Interviewer: The target is a lipocalin-like domain-containing protein from Pseudomonadota: MGDLAVQASDLIGEWKLDDFIVHRENGEAFHWPGEQSGTLIYTASGYVSVAQNRQPLANPSPEDAQRVSNFYTGRWRLGEEAGVVYHTALQSNVPAVIGQTMRREVEKLPDGRLKLSGQGLKESVTLIWSRLG

The starting design is a 93-residue minibinder: GKLELRFASSDPDSEFFGQSIVPEFKNGEVTINMIAPSDGAIRAHLKNVSDLSKIRAFVVKDGIEKELKIDKKGIVTAKVPKGDVFALKLIKQ

Where do the two meet?

Designer: The binder's first strand lies against target Q119, G120 and L121. Its second and third strands and the loop between them cover the target stretch from P95 to T101, while another binder loop reaches target W32, R67 and E123. All structures and binding outcomes here come from computation, and none is measured.

Interviewer: What does the binder swap E15P do?

Designer: Predicted binding stays about level, so the start remains the baseline. The loop glutamate rests against target V94, whereas proline finds no lasting partner. That contact seems to contribute little.

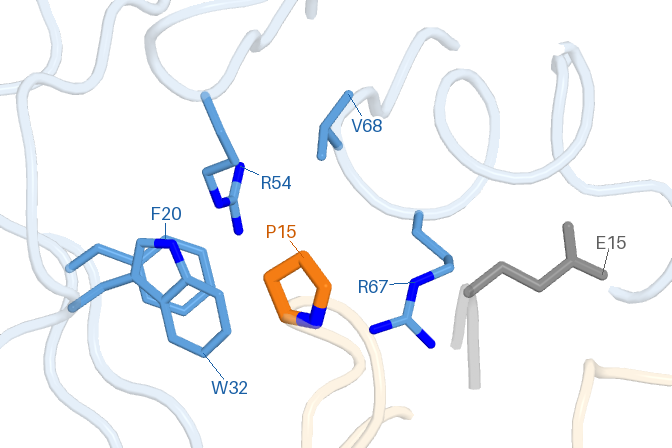
E15P near target F20, W32, R54 and R67, with the old binder laid onto the new pose, the old side chain gray, the new one orange and target residues blue. Throughout, dashed lines are the polar contacts of just the one model drawn; the text goes by what most predictions agree on, which may be fewer bonds.

Interviewer: And V22D, just past the binder's second strand?

Designer: That is a far poorer predicted binder. The valine lies against target T101, and their backbones share a hydrogen bond. With aspartate, no reliable bound arrangement emerges. Burying a charge beside a backbone pairing may cost too much.

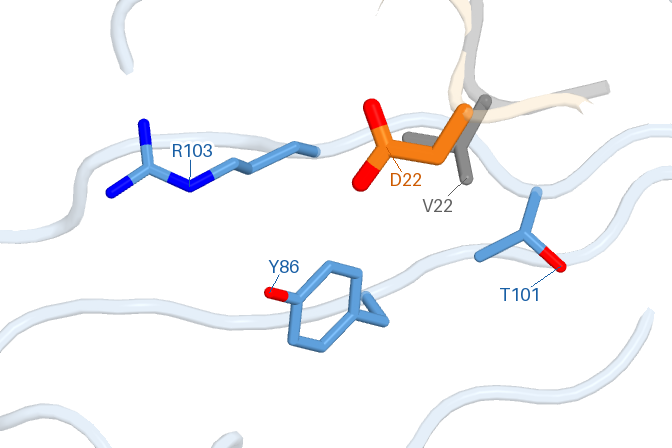
V22D beside target Y86, T101 and R103.

Interviewer: How about F7I with A8L, in the first strand?

Designer: The pair is expected to give a much weaker binder. Binder F7 makes a backbone hydrogen bond with target L121, which binder A8 also touches. The variant cannot be placed with confidence. Leucine may crowd the site, or branched isoleucine may disturb the strand, but this trial cannot separate them.

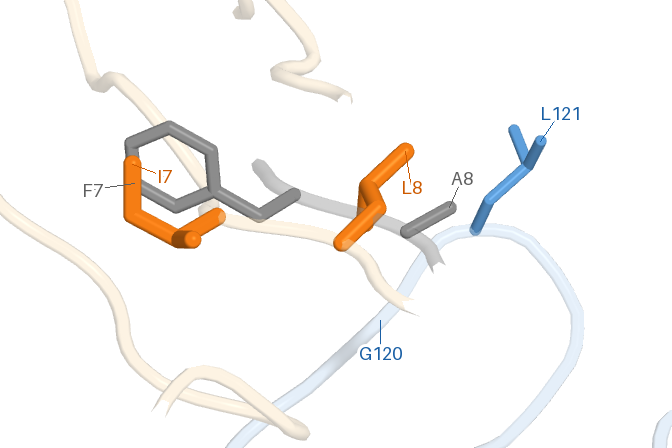
F7I and A8L beside target G120 and L121.

Interviewer: What happens with R6T, on the same strand?

Designer: It makes a much poorer predicted binder. Arginine stretches along target Q119 and G120, and the threonine variant has no dependable docking position. A short, branched side chain probably cannot cover the same surface.

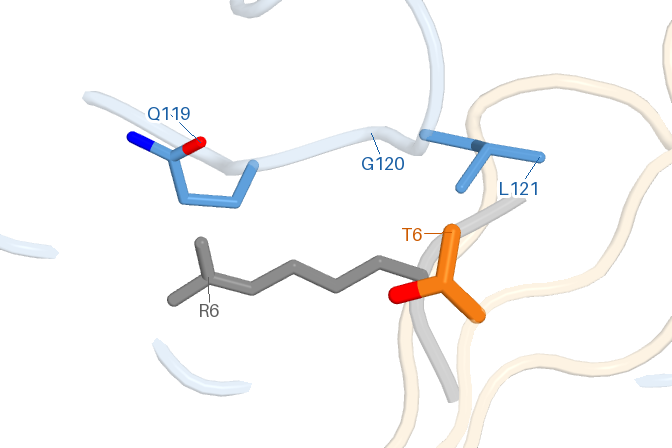
R6T beside target Q119, G120 and L121.

Interviewer: What about the loop swaps F17Y and E24W together?

Designer: We expect a far weaker binder. Binder F17 touches target V22 and E123, while binder E24 hydrogen-bonds to target Q100 and T101. Both replacements add bulk, and tryptophan also removes a charged hydrogen-bond acceptor. The resulting complex is too uncertain to say which matters.

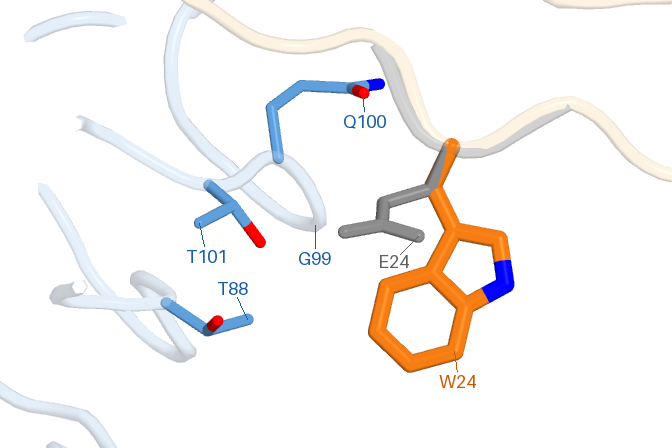
E24W near target T88, G99, Q100 and T101, with the variant laid onto the earlier design's pose.

Interviewer: And G18Y, in the loop before the second strand?

Designer: This is a far better predicted binder, and it becomes the baseline. Glycine only grazes the target. Tyrosine settles against target V22, E123 and V125, and its backbone hydrogen-bonds to those of target Q119 and G120. The ring plausibly fills an empty, partly nonpolar space, while replacing flexible glycine steadies the backbone.

The neighbours shift too. Binder E15 leaves target V94 for F20 and a salt bridge with R54, while binder F17 loses target V22.

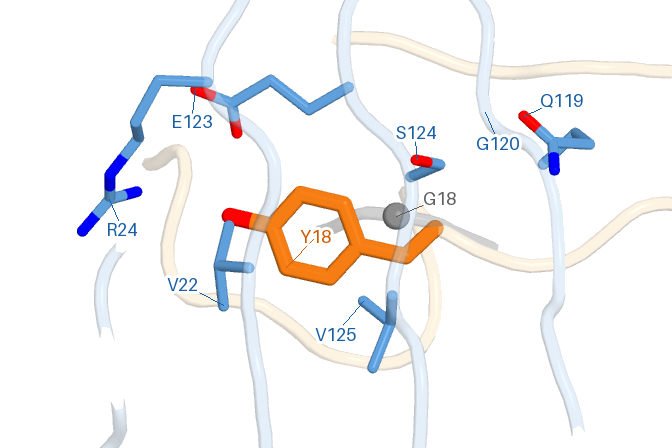
G18Y among target V22, Q119, G120, E123 and V125.

Interviewer: What comes of I21L, in the second strand?

Designer: It is expected to be a stronger binder, so leucine joins the baseline. Isoleucine touches target Q100; leucine keeps that and also reaches target M102. Moving the branch farther from the backbone seems to let an equally large side chain meet the nonpolar methionine.

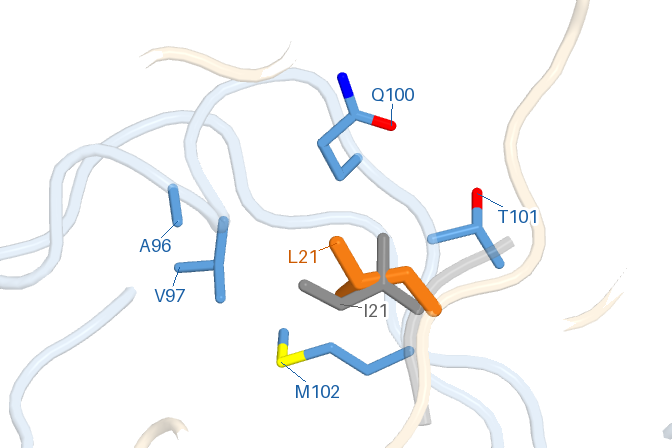
I21L near target V97, Q100 and M102.

Interviewer: How does A8G fare?

Designer: The result is a poorer predicted binder. Alanine sits against target L121 and K122, but glycine scarcely reaches L121, and the salt bridge from binder D11 to target R67 disappears. The methyl group probably supplies a close fit, and glycine may also loosen the strand.

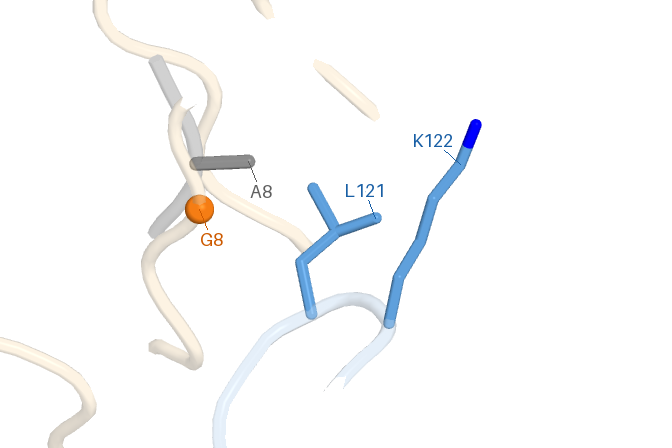
A8G beside target L121 and K122.

Interviewer: And R6P?

Designer: Expect a much weaker binder. In this baseline, arginine spans target Q119, G120 and L121, while proline touches only G120. Binder Y18 also loses its backbone bond to target Q119. Proline lacks a backbone NH and suits strands poorly, so the disturbance may spread beyond its own position.

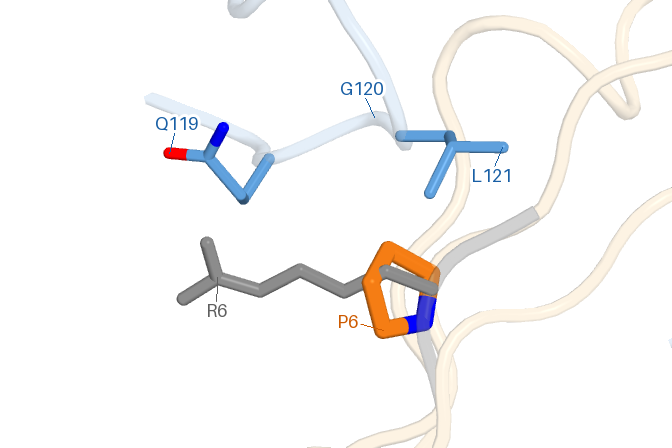
R6P beside target Q119, G120 and L121.

Interviewer: What does the loop swap D13L change?

Designer: Predicted binding is essentially unchanged, and the baseline keeps aspartate. That residue touches target W32 and has a backbone-mediated hydrogen bond with target R54. Leucine lies against target W32 and R67 instead, perhaps trading a polar contact for nonpolar contact of similar worth.

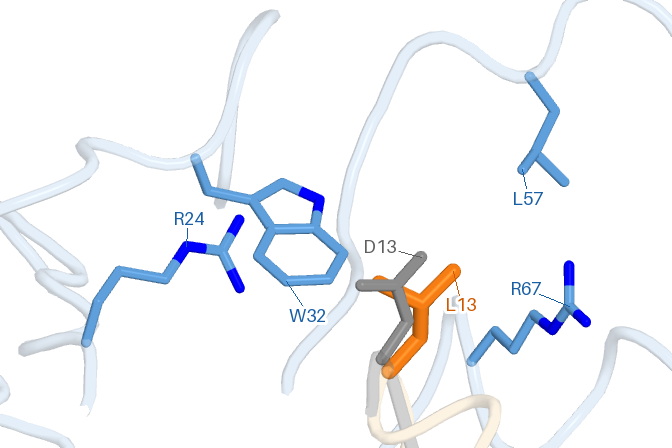
D13L near target R24, W32, L57 and R67.

Interviewer: What about F7Y combined with E15M?

Designer: Together they give a far poorer predicted binder. Methionine exchanges glutamate's contact with target N70 for W32, V68 and S69, keeping F20. But tyrosine loses position 7's backbone bond to target L121, and binder Y18 loses its bond to target Q119. Lost backbone pairing may outweigh the added loop contact, though neither swap can be blamed alone.

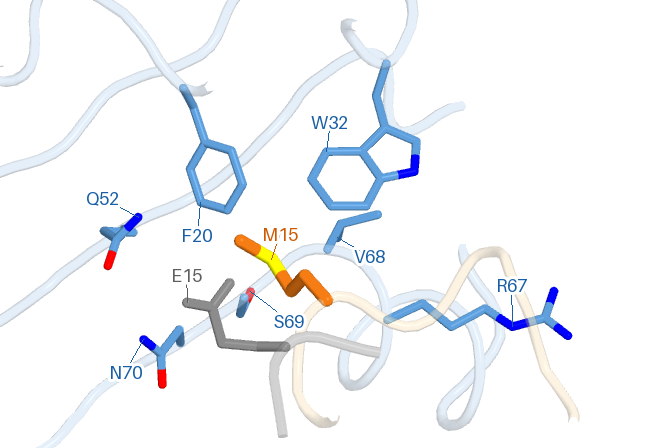
E15M among target F20, W32, V68, S69 and N70.

Interviewer: And R6K with A8S?

Designer: This variant is expected to be a much weaker binder. Lysine retains target G120 and L121 but lets go of Q119. Serine touches target L121 and K122 just as alanine does. Its hydroxyl may be unwelcome beside leucine, but this trial alone cannot divide the cost.

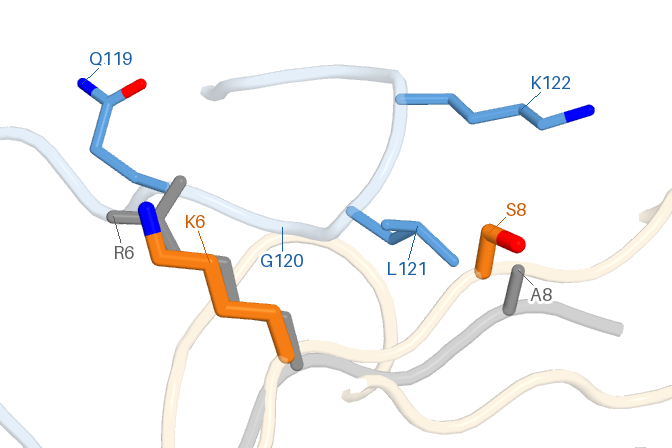
R6K and A8S along target Q119, G120, L121 and K122.

Interviewer: How does Q19Y do, in the second strand?

Designer: It comes out as a poorer predicted binder. Glutamine touches target M102 and hydrogen-bonds to target R104. Tyrosine lies against target Q119, G120 and V125 instead, and binder Y18 and S20 lose their backbone bonds to target Q119. The ring may intrude on its neighbours while abandoning a useful polar partner.

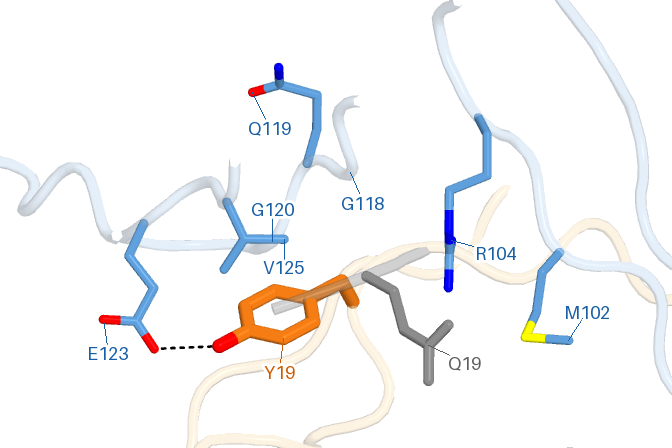
Q19Y near target M102, R104, Q119, G120 and V125.

Interviewer: What about H45F, in the fourth strand?

Designer: It is neither a better nor a poorer predicted binder, so histidine stays. Either ring rests on target L121, suggesting that this contact does not need histidine's polar nitrogens.

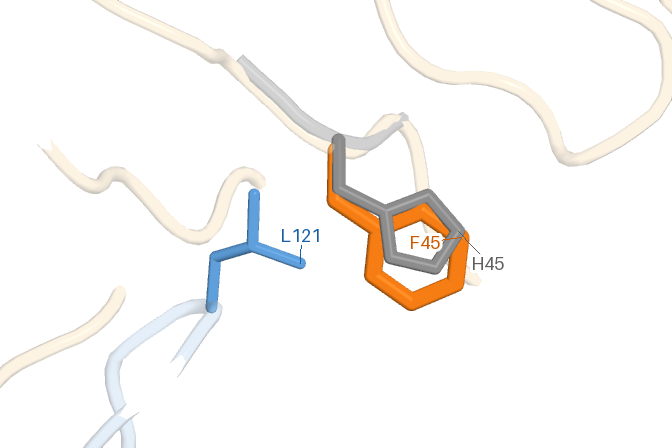
H45F beside target L121.

Interviewer: And I32T, in the third strand?

Designer: A weaker binder is expected. Isoleucine covers target A96 and Q100, which the smaller, more polar threonine only brushes. Hydrogen bonds from binder T31 to target Q100 and from binder N33 to target A96 also go. Nonpolar bulk here probably helps seat the strand.

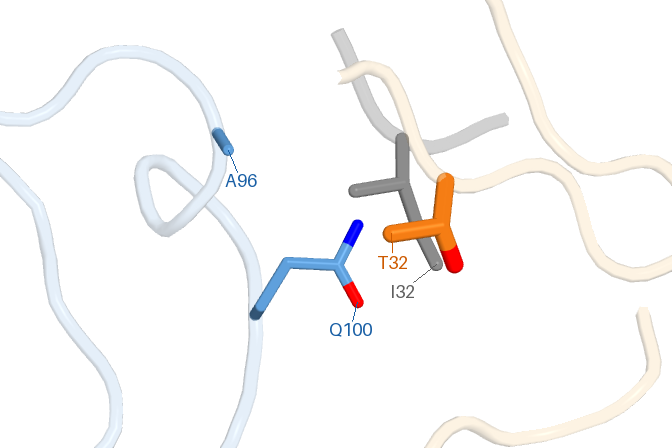
I32T beside target A96 and Q100.

Interviewer: What does R6K do by itself?

Designer: It is a poorer predicted binder. The drop is smaller than with A8S alongside, suggesting that serine adds its own penalty. Lysine keeps arginine's contacts with target Q119, G120 and L121, while target R103 gains a salt bridge with binder E4 and loses contact with binder V22. These contacts do not clearly explain the decline.

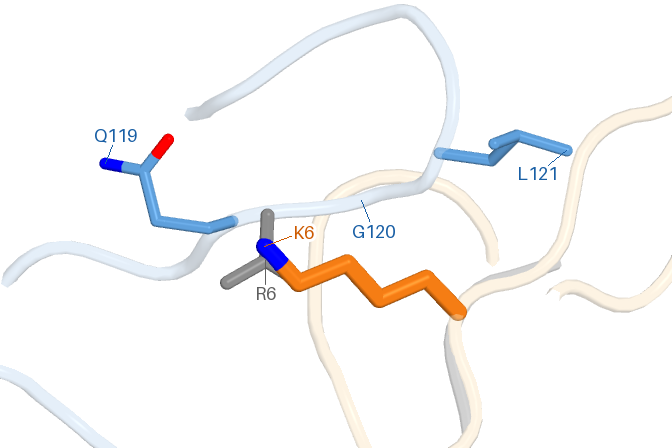
R6K beside target Q119, G120 and L121.

Interviewer: How about F17S in the loop with I35V in the third strand?

Designer: That combination is a better predicted binder and becomes the baseline. Serine, like the phenylalanine it replaces, hardly meets the target, and valine keeps isoleucine's contact with target P95. Elsewhere, binder Q19 and L21 gain target V97 and binder P12 gains target E123, although binder F16 loses V97 and other contacts lapse. Smaller side chains may let the interface resettle, but neither swap can be credited alone.

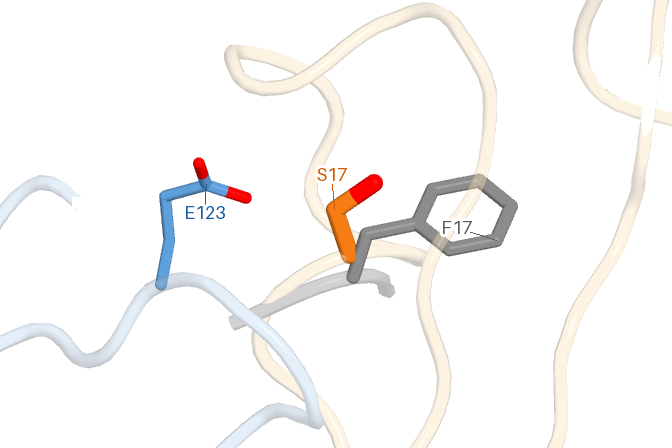
F17S near target E123.

Interviewer: Which design is best overall?

Designer: The one carrying G18Y, I21L, F17S and I35V. It is a far better predicted binder than the start, with a confidently modelled interface. Its sequence is: GKLELRFASSDPDSEFSYQSLVPEFKNGEVTINMVAPSDGAIRAHLKNVSDLSKIRAFVVKDGIEKELKIDKKGIVTAKVPKGDVFALKLIKQ

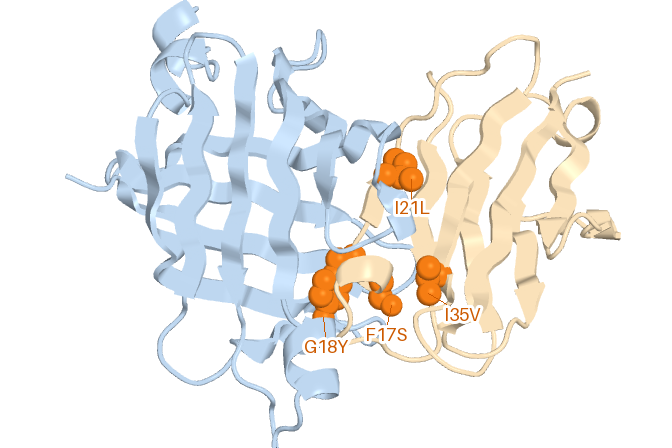
The whole final complex, with the target pale blue, the binder pale orange and side chains that differ from the start as orange spheres.

Interviewer: So what does this target want from a binder?

Designer: The predictions favor backbone pairing supported by closely fitting side chains. Binder F7 and Y18 pair with target L121 and Q119, while binder S20 and V22 pair with target R103 and T101. Around those bonds, they favor tyrosine at binder position 18 against target E123 and V125, leucine at 21 reaching target M102, and nonpolar valine at 22 and isoleucine at 32. Among the residues tried, arginine does best at 6, alanine at 8, and glutamine at 19, where it bonds to target R104. Serine at 17 and valine at 35 are favored as a pair.

Binder positions 13 and 45 tolerate the nonpolar swaps tried, and 15 accepts proline in the starting design. The predictions argue against replacing arginine at 6, putting glycine or serine at 8, or introducing tyrosine at 19, aspartate at 22 or threonine at 32. They also warn against gaining side-chain contact at the expense of backbone hydrogen bonds.